The target is holo-[acyl-carrier-protein] synthase.

Target sequence: MLIGVGTDIVQIPRIEKILNIYQELFAKKILALKELKQFTLLNKTNHATFLAKRFSAKEAVSKAFGVGIGRGINFKDITILNDNLGKPTVEISSHYTNKLAPFNIHLSLSDDYPICIAFAIIESNC

Starting minibinder sequence: SDEEEAGLSPEERLARNLAEVDAAADKMPEPLILTAFFRDAEGIEEDYPELAFYTPEHQAAYREFMRVLKKMQ

A model of the two together, with the target as the first chain:
Amino acid sequence: MLIGVGTDIVQIPRIEKILNIYQELFAKKILALKELKQFTLLNKTNHATFLAKRFSAKEAVSKAFGVGIGRGINFKDITILNDNLGKPTVEISSHYTNKLAPFNIHLSLSDDYPICIAFAIIESNC
Amino acid sequence: SDEEEAGLSPEERLARNLAEVDAAADKMPEPLILTAFFRDAEGIEEDYPELAFYTPEHQAAYREFMRVLKKMQ
């Protein structure tokens, strides 16, 4: 059963500007530990796109739950990784979501410089 | 303080400013932190009009955060 849908669009140059000024400070506010480890291993030319994808993805996921970032779901509560096929996968653990019945999150990302788009669907396991 | 800052190397001043930014950010909800980063990076000098909908405590933290960010430039 479909519970929620969320989308977000990010202009990658906006993330580039922030990275040029604040570097890891901004990244540390957005990325969970596993994602930050991946980020630090990337070539610097890929940092902005990596962050834009995670930023938009986490916004889309939080919107799909109907609360948005800062109302019981924070950026670092969400971890975006990839499976063996490269498909984005979502892990989430927060005070808000830990009280919900079991759910599945489906995430799709697309980017075509200078735009990044995220789309998230949440469904009940029941 | 101004006195401590005057005795710091450029690297020490940067580290202190980053720590101040981090401390001010911890007093704000994440949407407001992000608003501050984007508005500062884009050179937007106008007051953030939706700031009035935040608590006085969050408004004060936002203004301190922006002050420190401008000091870093």
């Amino acid at each position: 059963m479909l519970i929620g849908v969320g989308t977000d669009i990010v202009q990658i140059p906006r993330i580039e500007k922030i990275l040029n000024i604040y570097q890891e400070l901004f990244a540390k506010k957005i990325l969970a530990l596993k994602e930050l480890k991946q980020f630090t291993l990337l070539n610097k030319t890929n940092h902005a796109t990596f962050l834009a994808k995670r930023f938009s993805a986490k916004e889309a996921v939080s919107k799909a739950f109907g609360v948005g970032i800062g109302r019981g779901i924070n950026f670092k509560d969400i971890t975006i990784l990839n499976d063996n096929l490269g498909k984005p996968t979502v892990e989430i653990s927060s005070h808000y979501t830990n009280k919900l019945a079991p759910f599945n999150i489906h995430l799709s990302l697309s980017d075509d410089y200078p735009i990044c788009i995220a789309f998230a669907i949440i469904e009940s396991n029941c | 303080s101004d006195e401590e800052e005057a005795g710091l190397s450029p690297e020490e001043r940067l580290a202190r400013n980053l720590a101040e930014v981090d401390a001010a950010a911890d007093k704000m909800p994440e949407p407001l932190i992000l608003t501050a980063f984007f508005r500062d990076a884009e050179g937007i000098e106008e007051d953030y009009p939706e700031l009035a909908f935040y608590t006085p405590e969050h408004q004060a933290a936002y203004r301190e955060f922006m002050r420190v960010l401008k000091k870093m430039q």

All structures and binding effects described here are computed predictions; none is measured.

## Candidate 1

The starting design receives V to M at position 21, E to S at position 30 and Q to F at position 73. Binder V21 rests on target L25, and binder Q73 grazes target Y22. Binder E30 lies against target I69, N74 and F75, hydrogen-bonding to the F75 backbone.

In the prediction, these substitutions likely disfavor complex formation, so the starting design remains the current lead. The variant cannot be placed reliably. Losing the backbone hydrogen bond may matter, but the effects cannot be separated.

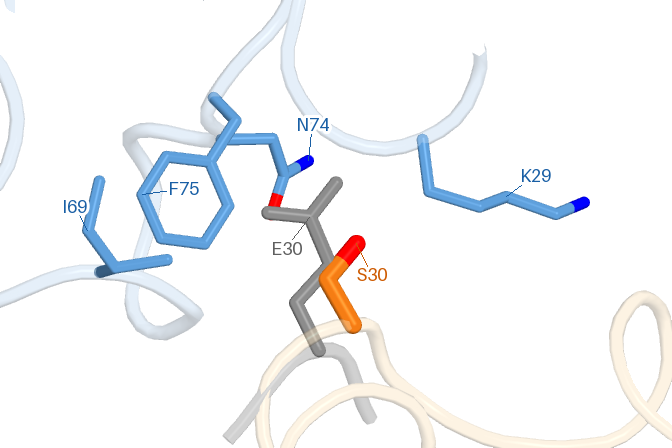
E to S at position 30, with the old side chain gray, the new one orange, and target K29, I69, N74 and F75 blue. Only one of the repeated predictions is pictured each time, with dashes for its possible hydrogen bonds; the description keeps to bonds found in a majority of the models.

## Candidate 2

The substitution is F to I at position 38, where the binder's ring sits among target R14, I15, I18 and F55. It makes predicted binding weaker. No dependable pose emerges, but a shorter, branched side chain probably fills this largely nonpolar site less well.

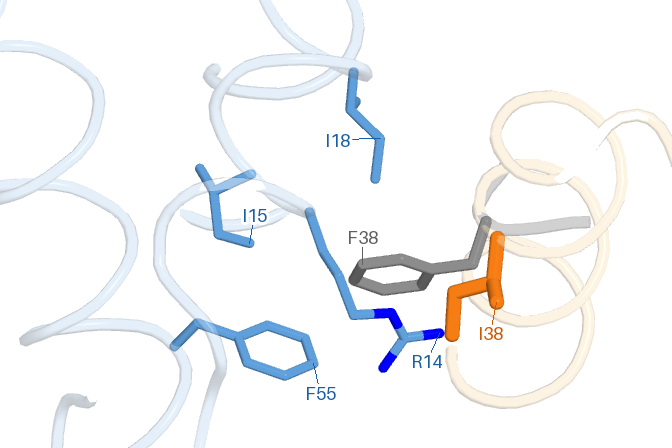
F to I at position 38, overlaid on the earlier design's pose, with target R14, I15, I18 and F55.

## Candidate 3

Next door, F to N at position 37 replaces a ring that contacts target Y22, L25 and F26. This appears to impair modelled binding severely. The binder's placement becomes uncertain, plausibly because a small polar amide cannot cover that hydrophobic patch.

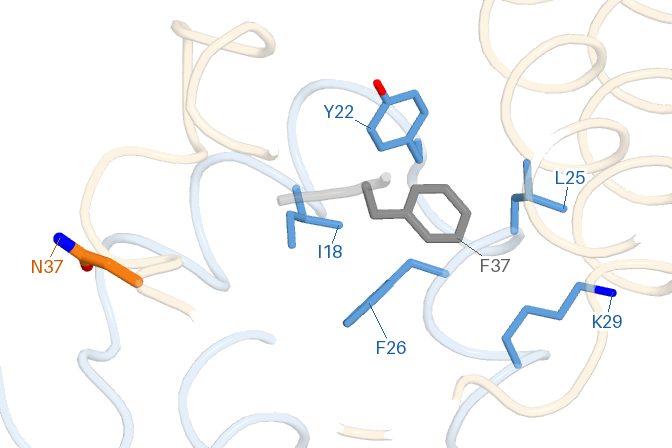
F to N at position 37, overlaid on the earlier design's pose, with target Y22, L25 and F26.

## Candidate 4

This candidate combines L to K at position 34, F to Y at position 38 and D to E at position 40. Binder L34 touches target F55 and F75, binder F38 also reaches target F55, and binder D40 hydrogen-bonds to target Y22.

According to the structural model, the combination decreases binding. Its contacts are unresolved. Burying a charge or a hydroxyl near the target's phenylalanines could be costly, though neither is tested alone here.

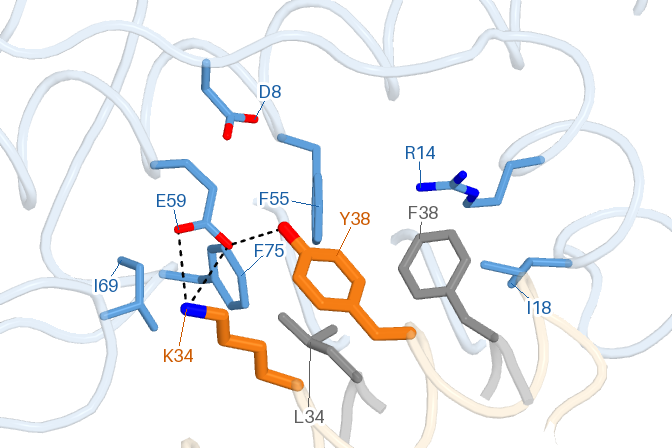
F to Y at position 38 and L to K at position 34, with target R14, I18, F55 and F75.

## Candidate 5

D to W at position 22 replaces an aspartate that leans on target L25 and forms a salt bridge with target K29. If this substitution is introduced, binding is expected to weaken. There is no trustworthy pose to inspect, so the indole's bulk and the loss of a polar partner for the lysine are both possible causes.

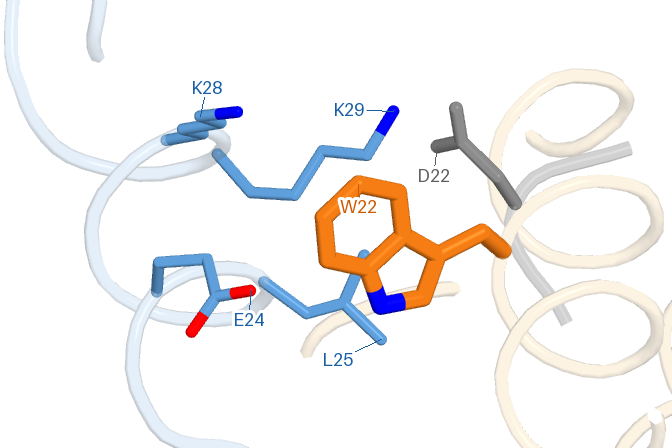
D to W at position 22, with target E24, L25, K28 and K29.

## Candidate 6

Here D to Q at position 22 joins F to L at position 37 and F to W at position 38. The aspartate pairs with target K29, while the rings cover a surface that includes target I18, Y22, F26 and F55.

The variant is predicted to bind less tightly than the current lead, and its orientation is unclear. Reshaping both rings may spoil the fit, but no single substitution can be blamed.

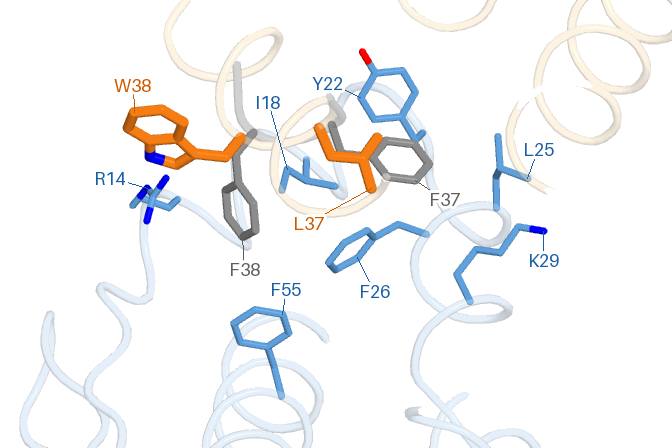
F to W at position 38 and F to L at position 37, overlaid on the earlier design's pose, with target I18, Y22, F26 and F55.

## Candidate 7

L to S at position 69 alters the binder's last helix, where the leucine lies against target Y22. The prediction is that this strongly favors complex formation, and the candidate becomes the current lead.

The serine still touches target Y22 and adds a hydrogen bond to it. Binder L18 and V21 now also reach that tyrosine, and binder L18 meets target Q23. The smaller side chain probably lets the helices close around the ring while giving its hydroxyl a partner.

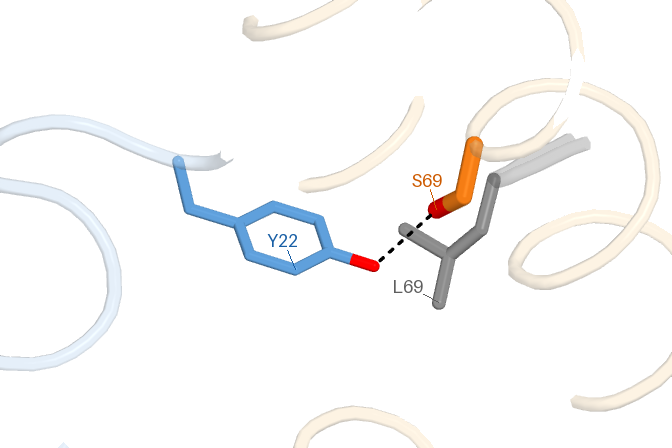
L to S at position 69, with target Y22.

## Candidate 8

F to Y at position 38 now comes alone. In the current lead, the phenylalanine contacts target R14, I15, I18, F26 and F55. The substitution makes computed binding much weaker.

The tyrosine keeps only target R14, and binder L18 leaves target Q23. A new salt bridge from binder E42 to target K17 does not compensate. The nonpolar site seems unable to accommodate the hydroxyl, which would push the ring out.

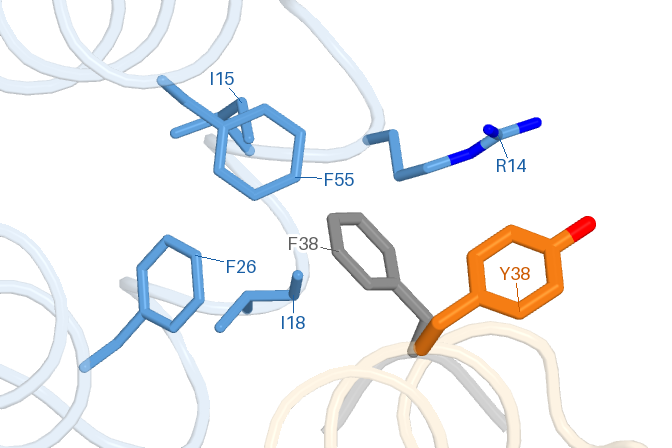
F to Y at position 38, with target R14, I15, I18, F26 and F55.

## Candidate 9

D to N at position 22 neutralizes the side chain that touches target L25 and pairs with target K29. This appears to have essentially no effect on predicted binding, and it is not carried forward.

The asparagine stays against the leucine and hydrogen-bonds to the lysine. The charge therefore seems dispensable if a similarly sized polar group takes its place.

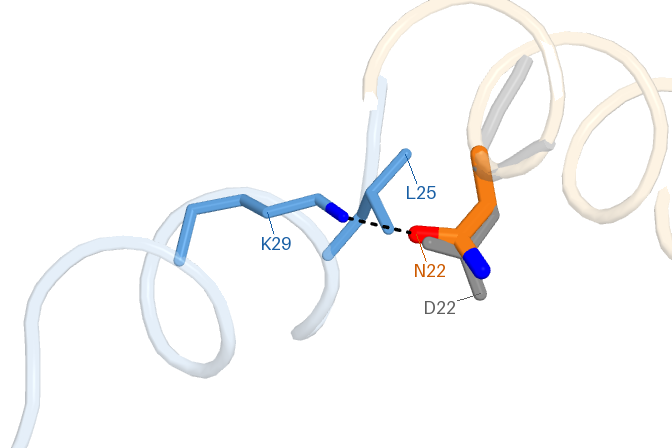
D to N at position 22, with target L25 and K29.

## Candidate 10

The substitutions are L to T at position 18, E to L at position 30 and M to V at position 72. Binder L18 contacts target Y22 and Q23, binder E30 bonds to the backbone of target F75, and binder M72 covers target I21 and Y22.

In the structural model, the set sharply decreases binding. Binder L30 retains the packing but cannot make the hydrogen bond, and binder T18 and V72 hardly reach the target. Binder S69 also loses its hydrogen bond, and binder P31 leaves target G70. The cost may well be shared across these sites.

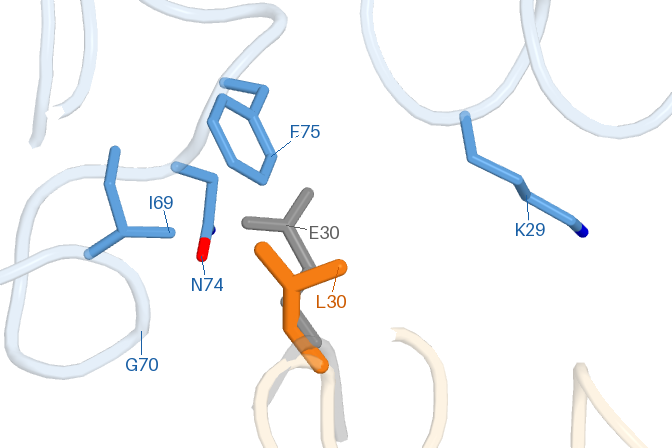
E to L at position 30, with target I69, G70, N74 and F75.

## Candidate 11

I to M at position 33 changes a residue with no persistent target contact. With this substitution in the binder, binding is expected to improve, and the candidate becomes the current lead.

The methionine lies against target K29, and binder Q73 now meets target I21. A longer, flexible side chain can presumably reach the aliphatic part of the lysine where isoleucine falls short.

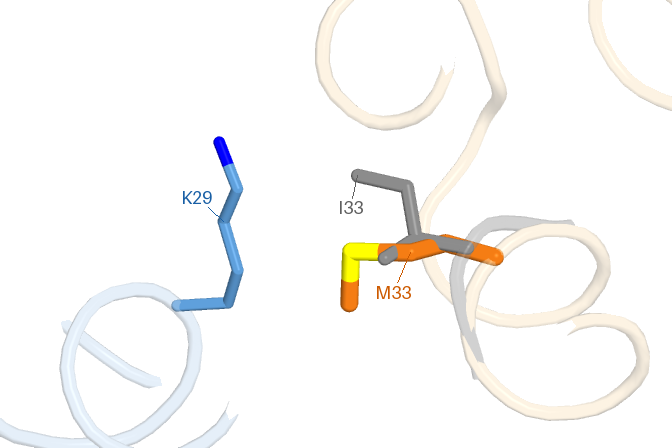
I to M at position 33, with target K29.

## Candidate 12

This candidate carries D to P at position 26, F to Y at position 37 and E to D at position 42. Binder D26 and E42 form salt bridges with target K29 and R14, respectively. Binder F37 now contacts target I18, Y22, L25, F26 and K29.

The modelled complex is far less tight than that of the current lead, with no well-defined arrangement. Proline may distort the helix, the hydroxyl may resist burial, and the shorter acid may miss its partner; any of these could contribute.

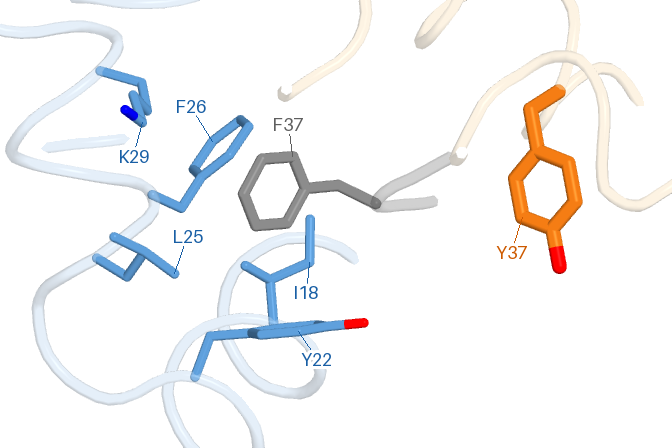
F to Y at position 37, overlaid on the earlier design's pose, with target I18, Y22, L25, F26 and K29.

## Candidate 13

M to W at position 33 comes with A to Y at position 41 and S to V at position 69. The methionine touches target K29, the alanine sits against target K17 and I18, and the serine hydrogen-bonds to target Y22.

Together they are predicted to disfavor complex formation heavily. Binder W33 spreads over target F26, K29, I30 and F75, binder Y41 meets target R14 and K17, and binder V69 touches target Y22 without a hydrogen bond. Binder E30 and D40 lose their hydrogen bonds too. The larger rings may gain surface by displacing polar anchors.

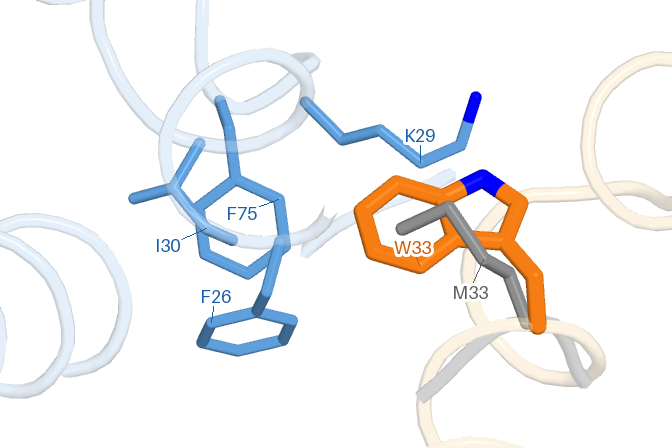
M to W at position 33, with target F26, K29, I30 and F75.

## Candidate 14

F to M at position 37 exchanges the ring lodged among target I18, Y22, L25, F26 and K29 for a flexible chain. It makes predicted binding weaker.

Methionine keeps only target Y22 and F26, and binder L34 and F38 lose contact with target F26. Hydrophobicity alone seems insufficient here; the ring's breadth and rigidity probably matter.

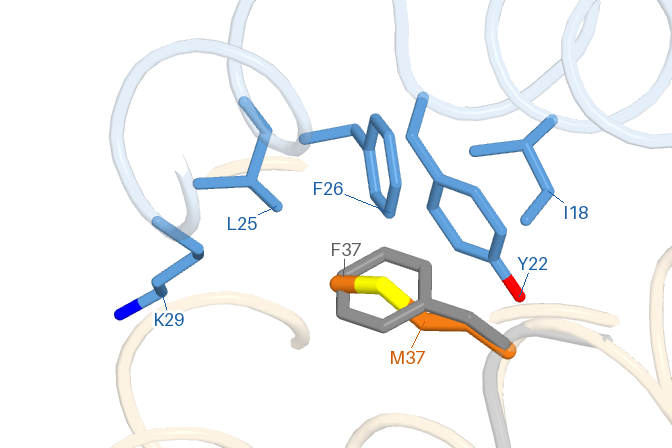
F to M at position 37, with target I18, Y22, L25, F26 and K29.

## Candidate 15

L to F at position 14 enlarges a residue that only brushes target Q23. Modelled binding appears about unchanged, so the current lead stays.

The ring settles against target Q23, but binder L18 loses that contact and binder M72 leaves target I21. The gain and losses may simply cancel.

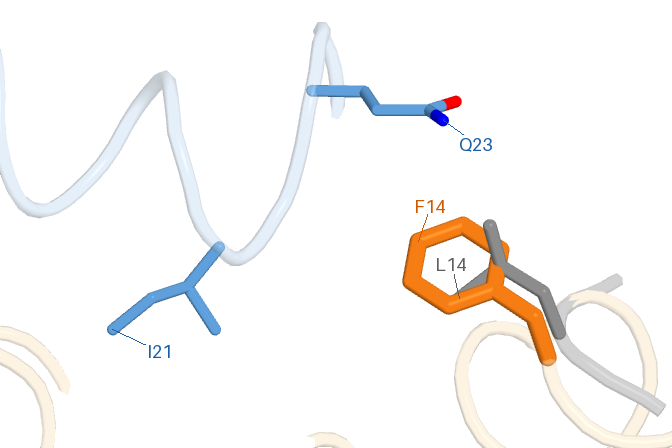
L to F at position 14, with target I21 and Q23.

## Candidate 16

Q to I at position 73 changes the binder's terminal residue, which rests on target I21. According to the structural model, this leaves binding about the same, and it is not kept. The isoleucine makes no lasting contact, suggesting that the terminus contributes little.

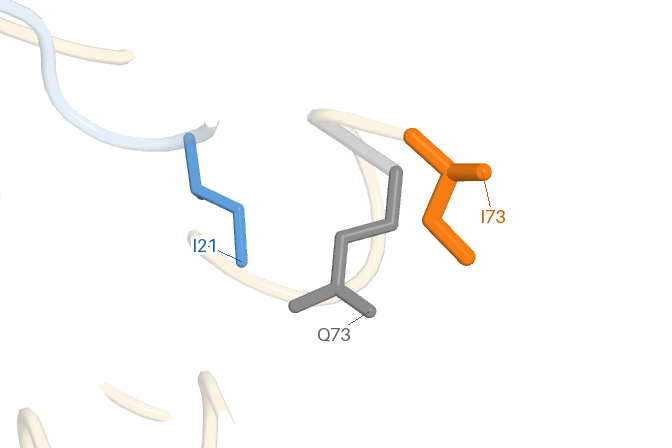
Q to I at position 73, with target I21.

## Candidate 17

The substitutions are F to N at position 37, S to V at position 69 and M to Y at position 72. The original residues all touch target Y22, the serine with a hydrogen bond.

If these are introduced, binding is expected to weaken greatly. No credible pose results. The asparagine is very damaging alone in candidate 3 and may be sufficient explanation, though valine also removes the serine's hydroxyl.

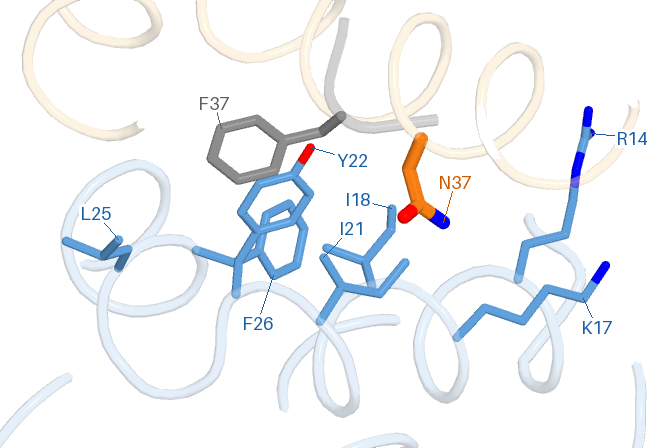
F to N at position 37, with target I18, I21, Y22, L25 and F26.

## Candidate 18

This candidate has L to T at position 34, D to G at position 40 and Y to P at position 48. Binder L34 contacts target F26, F55 and F75, binder D40 hydrogen-bonds to target Y22, and binder Y48 lies in a loop without stable target contact.

The variant is predicted to bind more tightly than the current lead and replaces it. Threonine retains the leucine's partners, glycine gives up the hydrogen bond, and proline stays off the target. Binder M33 gains target F75, while binder F38 and Q73 lose target F26 and I21, respectively. These contacts do not clearly explain the improvement, and no substitution can be credited individually.

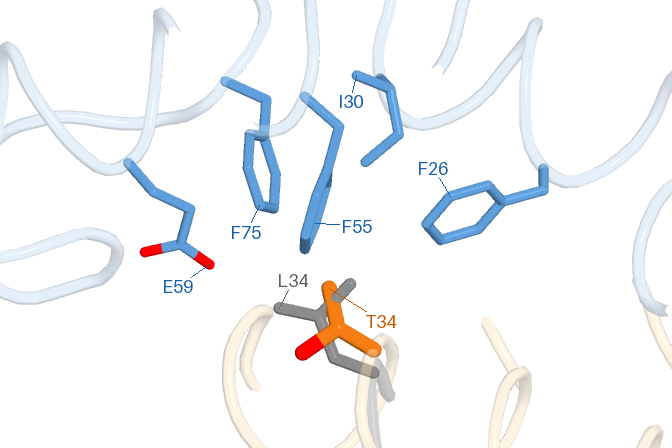
L to T at position 34, with target F26, F55 and F75.

## What the predictions favor

Candidate 18 is the best design overall, with predicted binding far above that of the start. It carries M33, T34, G40, P48 and S69.

Final sequence: SDEEEAGLSPEERLARNLAEVDAAADKMPEPLMTTAFFRGAEGIEEDPPELAFYTPEHQAAYREFMRVSKKMQ

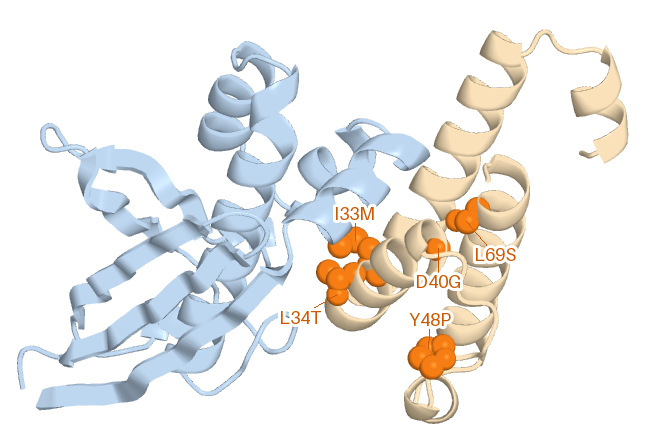
The whole final complex, with the target pale blue, the binder pale orange and side chains that differ from the start as orange spheres.

The predictions favor phenylalanines at binder positions 37 and 38, covering the hydrophobic surface around target I18, L25, F26 and F55. Every candidate replacing either fares worse. They also favor a small hydrogen-bonding residue, serine, at position 69, with binder L18, V21, F65 and M72 gathered around target Y22. Methionine suits position 33, and position 34 accepts leucine or threonine against the target's phenylalanines.

Around this core, the favored design keeps binder E30 bonded to the backbone of target F75, and binder D26 and E42 paired with target K29 and R14, although none of these acids is tested alone. Position 22 takes a compact polar residue, charged or neutral. The hydrogen bond from position 40 appears expendable, and the substitutions at positions 14 and 73 alone offer nothing.

The predictions argue against polar groups or altered shapes at positions 37 and 38, and against tryptophan at position 22. More tentatively, they disfavor lysine at position 34, shortened side chains at positions 18 and 72, and large aromatics at positions 33 and 41.